# Side-chain replacements in a minibinder against ribonuclease VapC

The target was the bacterial ribonuclease VapC.

Target sequence: MIFDTDVLIWTFRGSRKAAACIEGSEDRSISVISLMELLQGARDGRDARLIKDFLRSFGFRTVPLTENIGHRAVIYMEQHALRSGLRVADALIAATAVENVQPLLSGDSRHFRTIAGLDLIAFKS

Starting minibinder: MKFSDVPDETLAELALGMIIEGSFPGLGAPLVLSIPDPDVIERVFRELDREEPGDFVDDLRARRAAR

The two are predicted to dock like this:
Amino acid sequence: MIFDTDVLIWTFRGSRKAAACIEGSEDRSISVISLMELLQGARDGRDARLIKDFLRSFGFRTVPLTENIGHRAVIYMEQHALRSGLRVADALIAATAVENVQPLLSGDSRHFRTIAGLDLIAFKS
Amino acid sequence: MKFSDVPDETLAELALGMIIEGSFPGLGAPLVLSIPDPDVIERVFRELDREEPGDFVDDLRARRAAR
């Protein structure tokens, strides 16, 4: 399962529902884009270290960007950016999930709903 | 909450860092309470008393005891 950035943010904020989704998953992955977004939101090096320590300790696989992920994300931007305001990060996260044949768990699913072939699971905090 | 796939000592180290450094105390507290081994959790409380004494640690002990 690919976890969207917002699910991890809710977990760090102490959401029991977000933590239960992590606990219930046997195969935990994030896009490298989500890792970068978490690090960008860190207040200092202590936050950044604890974010990385959490991901390692809970066995999160960080999925790198590949040529195929990049190509697919461009296709998503061509199809959706002007119509629905799909952001670059969302396109790359969705492309990561599709190329890895994994469901995407997201709490802000409105950006992803229009992407054909995406196995989207809505999370409600 | 049970993280059976995460070693107790790993949960302890992570939770201590989150609480003591003031990063993510909202996750740190439930992680402490999730540690199954009573010897490990008691070591966590001893370290918290040393670094973070006061009402937070007292409340966390009370939540542990109420389980």

Every structure described here, and every gain or loss, was predicted by computation rather than measured.

## The first two helices and the loop between them

M18F+G26M scored far below the starting design, which served as the initial reference. Binder Met18 had rested against target Leu50 and Phe54, while binder Gly26 had only grazed target Phe12, Arg13 and Gly14. The variant could not be placed reliably on the target. A rigid ring at 18 or a long side chain at 26 may have crowded the interface, but their effects could not be separated.

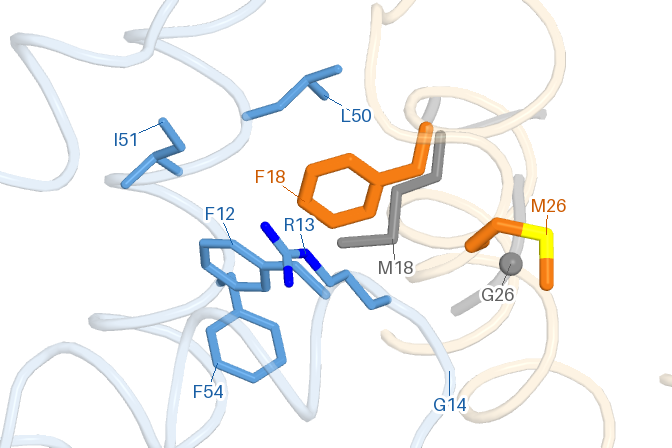
M18F+G26M near target Phe12, Arg13, Gly14, Leu50, Ile51 and Phe54, with old side chains in gray, new ones in orange and target residues in blue. Dashes in these pictures mark polar contacts in a single prediction; the description keeps to bonds found in a majority of the models.

A29E gave a much lower predicted affinity than the reference. Ala29, in the binder's second helix, had made no consistent contact with the target, yet glutamate left the binding mode uncertain. No lost contact accounted for the drop.

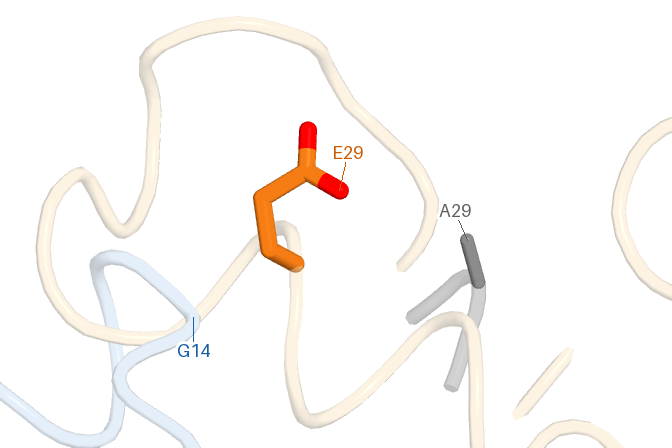
A29E overlaid on the reference pose, with target Gly14.

D8S scored below the reference. Asp8, in the binder's first helix, also lacked a lasting target contact, and the serine variant had no dependable pose. Any role for this aspartate was probably indirect.

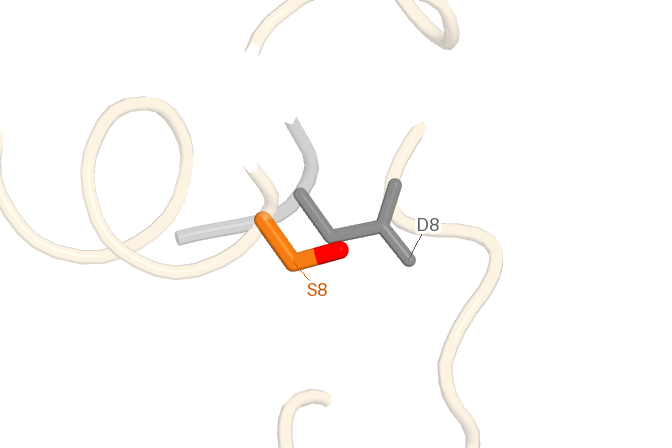
D8S, with no target residue near enough to draw.

With D5Y+S23Q, predicted affinity was lower. Binder Asp5 had formed a salt bridge with target Arg28, and binder Ser23 a hydrogen bond with target Asp47. Tyrosine removed the charge needed for the salt bridge, and glutamine may have been too long to reproduce the hydrogen bond. The complex was unresolved, and either replacement could have been responsible.

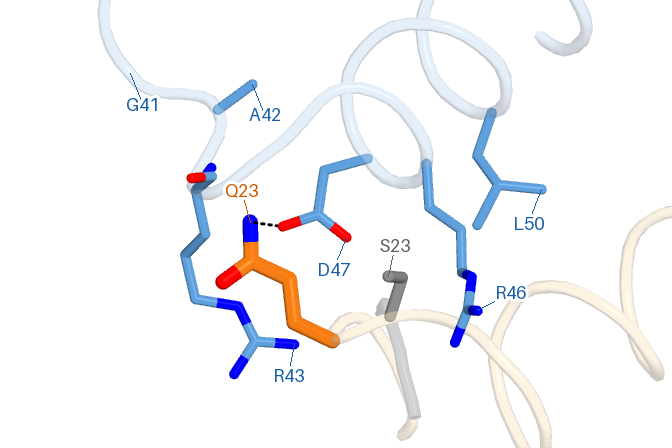
S23Q beside target Arg43, Arg46, Asp47 and Leu50.

G22R+L27M scored far below the reference. Binder Gly22 had made a backbone hydrogen bond with target Arg43, and binder Leu27 had nestled against target Thr11, Phe12 and Phe54. No convincing pose emerged. Arginine could have strained the loop or been repelled by the target's nearby arginines, while methionine gave up leucine's branched shape.

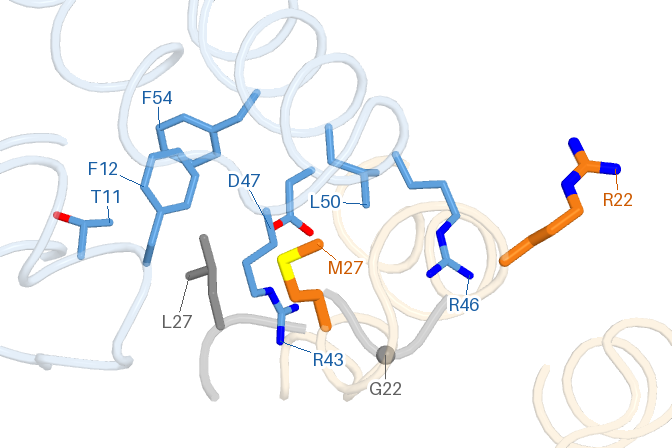
G22R+L27M overlaid on the reference pose, with target Thr11, Phe12, Arg43, Arg46, Asp47, Leu50 and Phe54.

Predicted affinity was also much lower for L14F+F24L. Binder Leu14 had lain against target Asp53, Phe54 and Phe58, and binder Phe24 among target Phe12, Asp47, Leu50 and Ile51. The swap preserved the binder's composition but left its placement uncertain, suggesting that shape mattered beyond hydrophobicity at one or both sites.

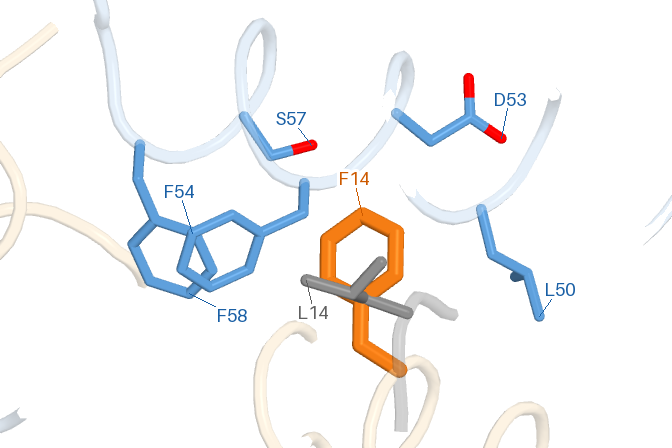
L14F beside target Leu50, Asp53, Phe54, Ser57 and Phe58.

## The N-terminal loop and the first helix region

F3M scored far below the reference. Binder Phe3 had leaned on target Glu23 and Phe58, whereas the methionine variant found no well-defined position. A flexible side chain was presumably a poor substitute for a flat ring next to the target's own aromatic residue.

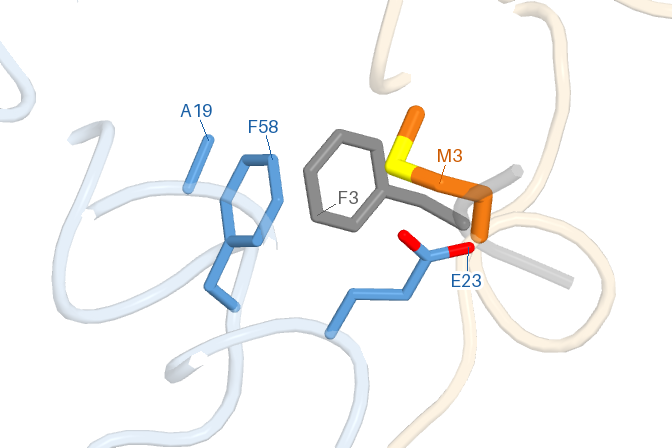
F3M overlaid on the reference pose, with target Ala19, Glu23 and Phe58.

K2P+E21P led to a much lower predicted affinity. Binder Lys2 had hydrogen-bonded to target Glu23 through its backbone, while binder Glu21 had touched target Arg46 and formed a salt bridge with target Arg49. The new contacts could not be established. Proline lacks both a charge and a backbone NH, and it disrupts helices, so either replacement could have been costly.

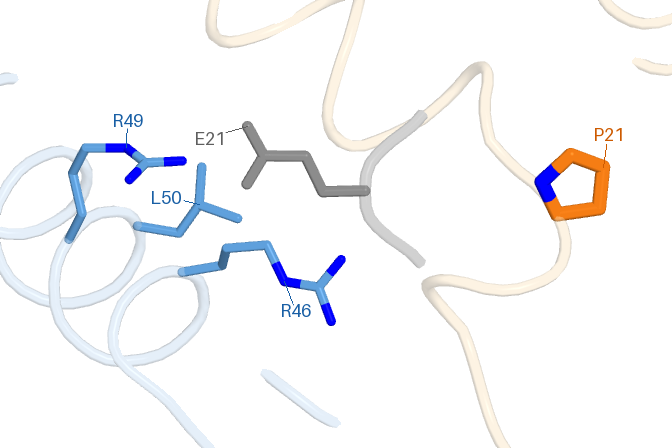
E21P overlaid on the reference pose, with target Arg46, Arg49 and Leu50.

G22I, on its own, scored far below the reference. The backbone hydrogen bond from binder Gly22 to target Arg43 could no longer be confirmed, as the pose was unreliable. Together with the earlier arginine variant, this suggested that the loop depended on a backbone shape most accessible to glycine.

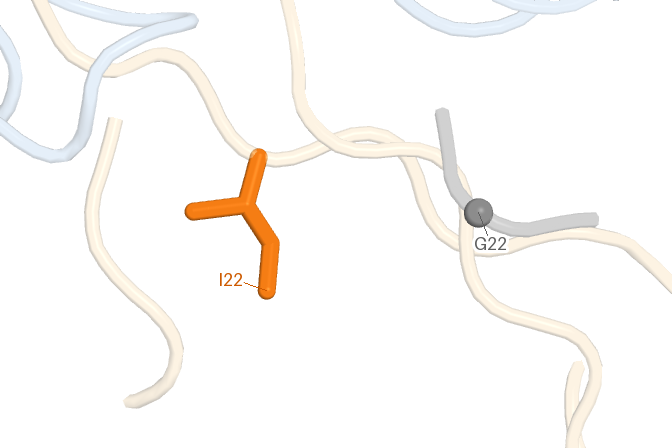
G22I overlaid on the reference pose, with no target residue within drawing range.

For L14S+L31M, predicted affinity was again much lower, and no clear binding mode remained. Small, polar serine was unlikely to cover target Phe54 and Phe58 as binder Leu14 had. Binder Leu31 had only brushed target Phe58, but a contribution from its replacement could not be excluded.

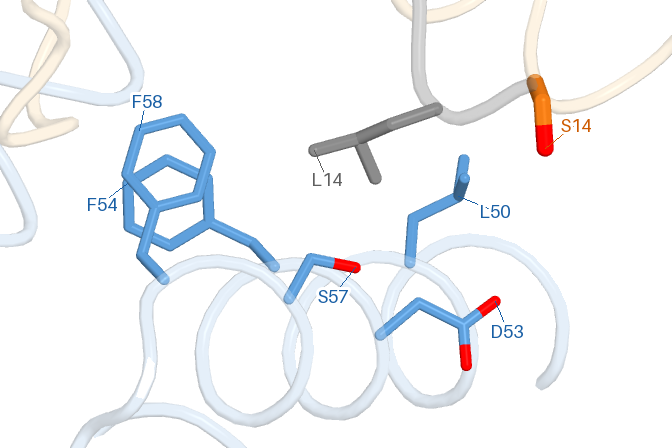
L14S overlaid on the reference pose, with target Leu50, Asp53, Phe54, Ser57 and Phe58.

K2L scored below the reference and gave an uncertain pose. Binder Lys2 had engaged target Glu23 through a backbone hydrogen bond, which leucine could in principle have kept. Both replacements tried here removed a positive charge near that acidic residue, a possible but unconfirmed explanation.

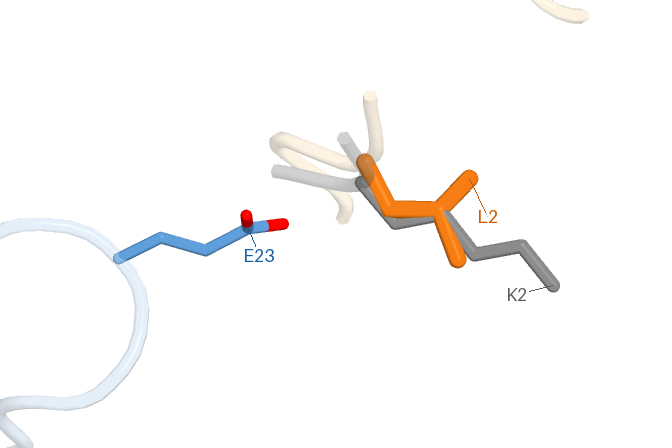
K2L beside target Glu23.

Lower predicted affinity also followed G17M. Gly17, in the binder's first helix, had made only marginal contact with target Leu50. Methionine produced no trustworthy complex, perhaps because there was too little room for it between the helix and the target.

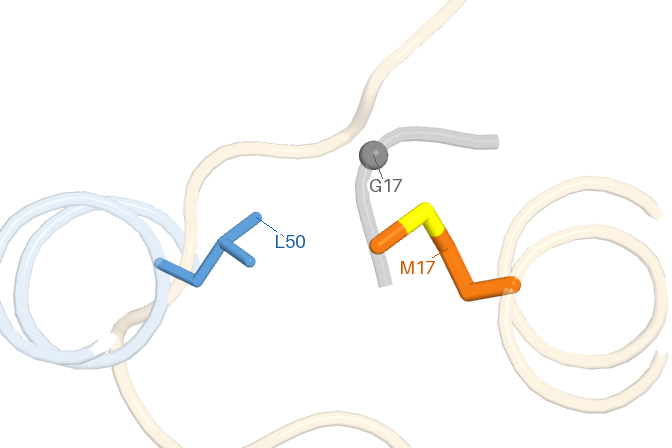
G17M overlaid on the reference pose, with target Leu50.

## The second helix and its flanking loops

P36E scored far above the reference and took its place. Neither proline nor glutamate at this binder loop position contacted the target consistently. Elsewhere, binder Ser23 gained a backbone hydrogen bond with target Asp47. Freeing the loop from proline's constraint or adding a negative charge may have helped the binder settle, although the contacts did not reveal how.

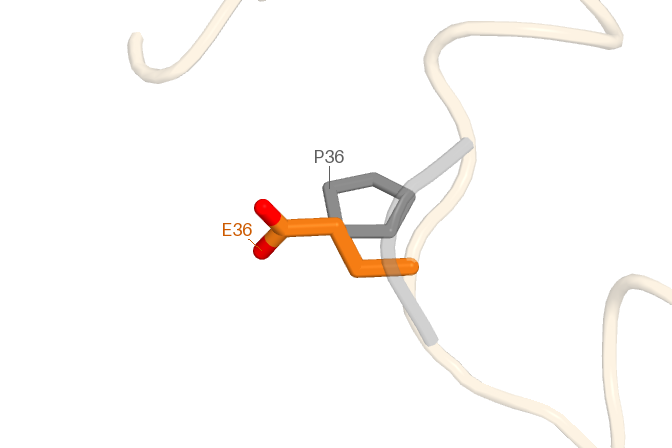
P36E, with no target residue close enough to show.

S23G+A29E had a much lower predicted affinity than the new reference, which carried P36E. In that reference, the side chain of binder Ser23 had hydrogen-bonded to target Arg43 and Asp47. Glycine, lacking the hydroxyl, kept only the backbone bond to Asp47, and binder Glu29 formed no steady contact. The lost bonds may have mattered, but A29E had already scored poorly by itself.

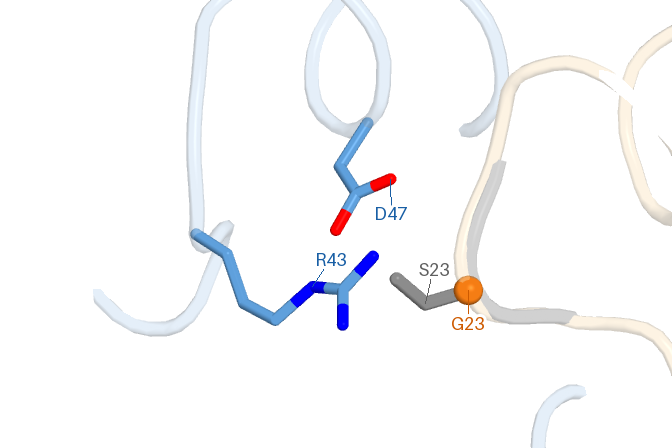
S23G beside target Arg43 and Asp47.

A29E alone, now combined with the retained Glu36, scored far below the reference. Binder Ala29 still had no regular target contact, and the glutamate variant again lacked a reliable pose. The preceding drop therefore could not be assigned to S23G. A larger, charged residue at 29 may have disturbed the binder's own fold.

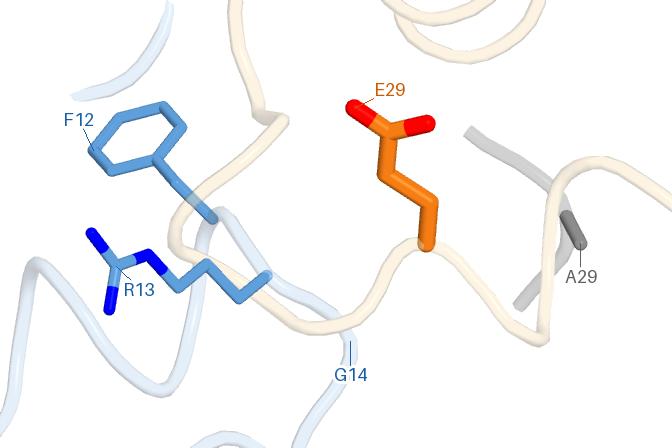
A29E overlaid on the reference pose, with target Phe12, Arg13 and Gly14.

With P30I+S34A, predicted affinity was much higher, and this variant became the reference. Binder Pro30 had made no persistent contact, but Ile30 reached target Gly14 and Arg16. Binder residue 34 stayed out of steady contact as either serine or alanine. Binder Met1 also settled against target Arg28 and Phe58 and gained a backbone hydrogen bond with Arg28, while binder Leu14 lost contact with Phe58. Isoleucine plausibly added nonpolar contact, and both replacements could have stabilized the second helix, but neither was tested alone.

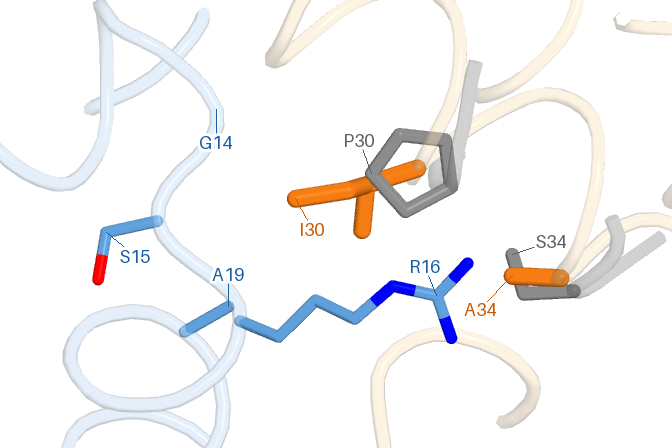
P30I+S34A near target Gly14, Ser15, Arg16 and Ala19.

L31Q scored far below this reference. Binder Leu31 had by then been seated against target Phe58, and the glutamine variant could not be positioned with confidence. A polar amide was probably ill suited to covering that aromatic ring.

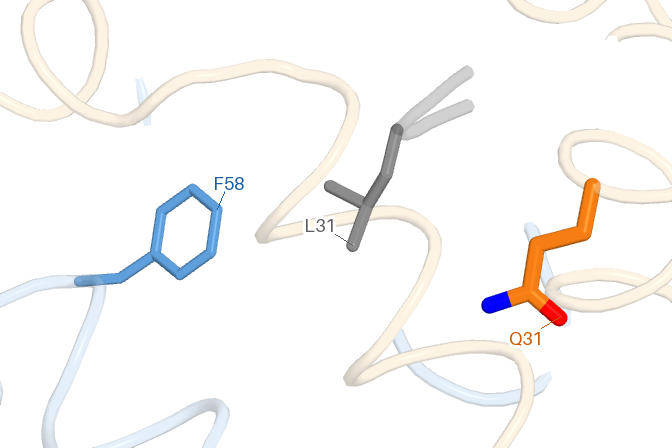
L31Q overlaid on the reference pose, with target Phe58.

## The complete interface

The best design carried P30I+S34A+P36E. It scored far above the starting design, and its interface was predicted with confidence.

Final minibinder: MKFSDVPDETLAELALGMIIEGSFPGLGAILVLAIEDPDVIERVFRELDREEPGDFVDDLRARRAAR

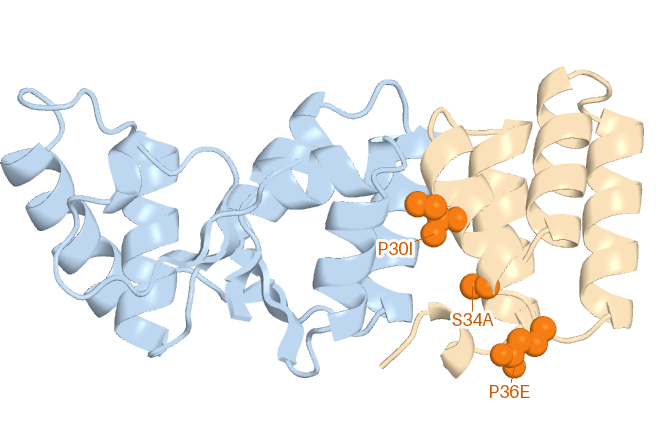
The final complex, with the target in pale blue, the binder in pale orange and side chains that differ from the start as orange spheres.

The predictions favored close-fitting nonpolar side chains over the target's hydrophobic surface. Binder Met1, Phe3, Val6 and Leu31 surrounded target Phe58, with single replacements supporting an aromatic ring at 3 and a nonpolar residue at 31. Binder Leu14, Met18, Phe24 and Leu27 covered the patch formed by target Phe12, Leu50, Ile51 and Phe54. The case for these exact side chains was less firm, because they were changed only in paired replacements.

Around that core, the predictions favored binder Ser23 for hydrogen bonding to target Asp47, glycine at binder positions 17 and 22, and Ile30 against target Gly14 and Arg16, accompanied by Ala34. Glutamate was preferred to proline at binder position 36, despite making no steady contact.

The models argued against bulk at binder positions 17 and 22, methionine at 3, glutamate at 29 and glutamine at 31, and less strongly against leucine at 2 and serine at 8. Binder Arg63 remained close to the like-charged target Arg16, a possible repulsion that no variant tested.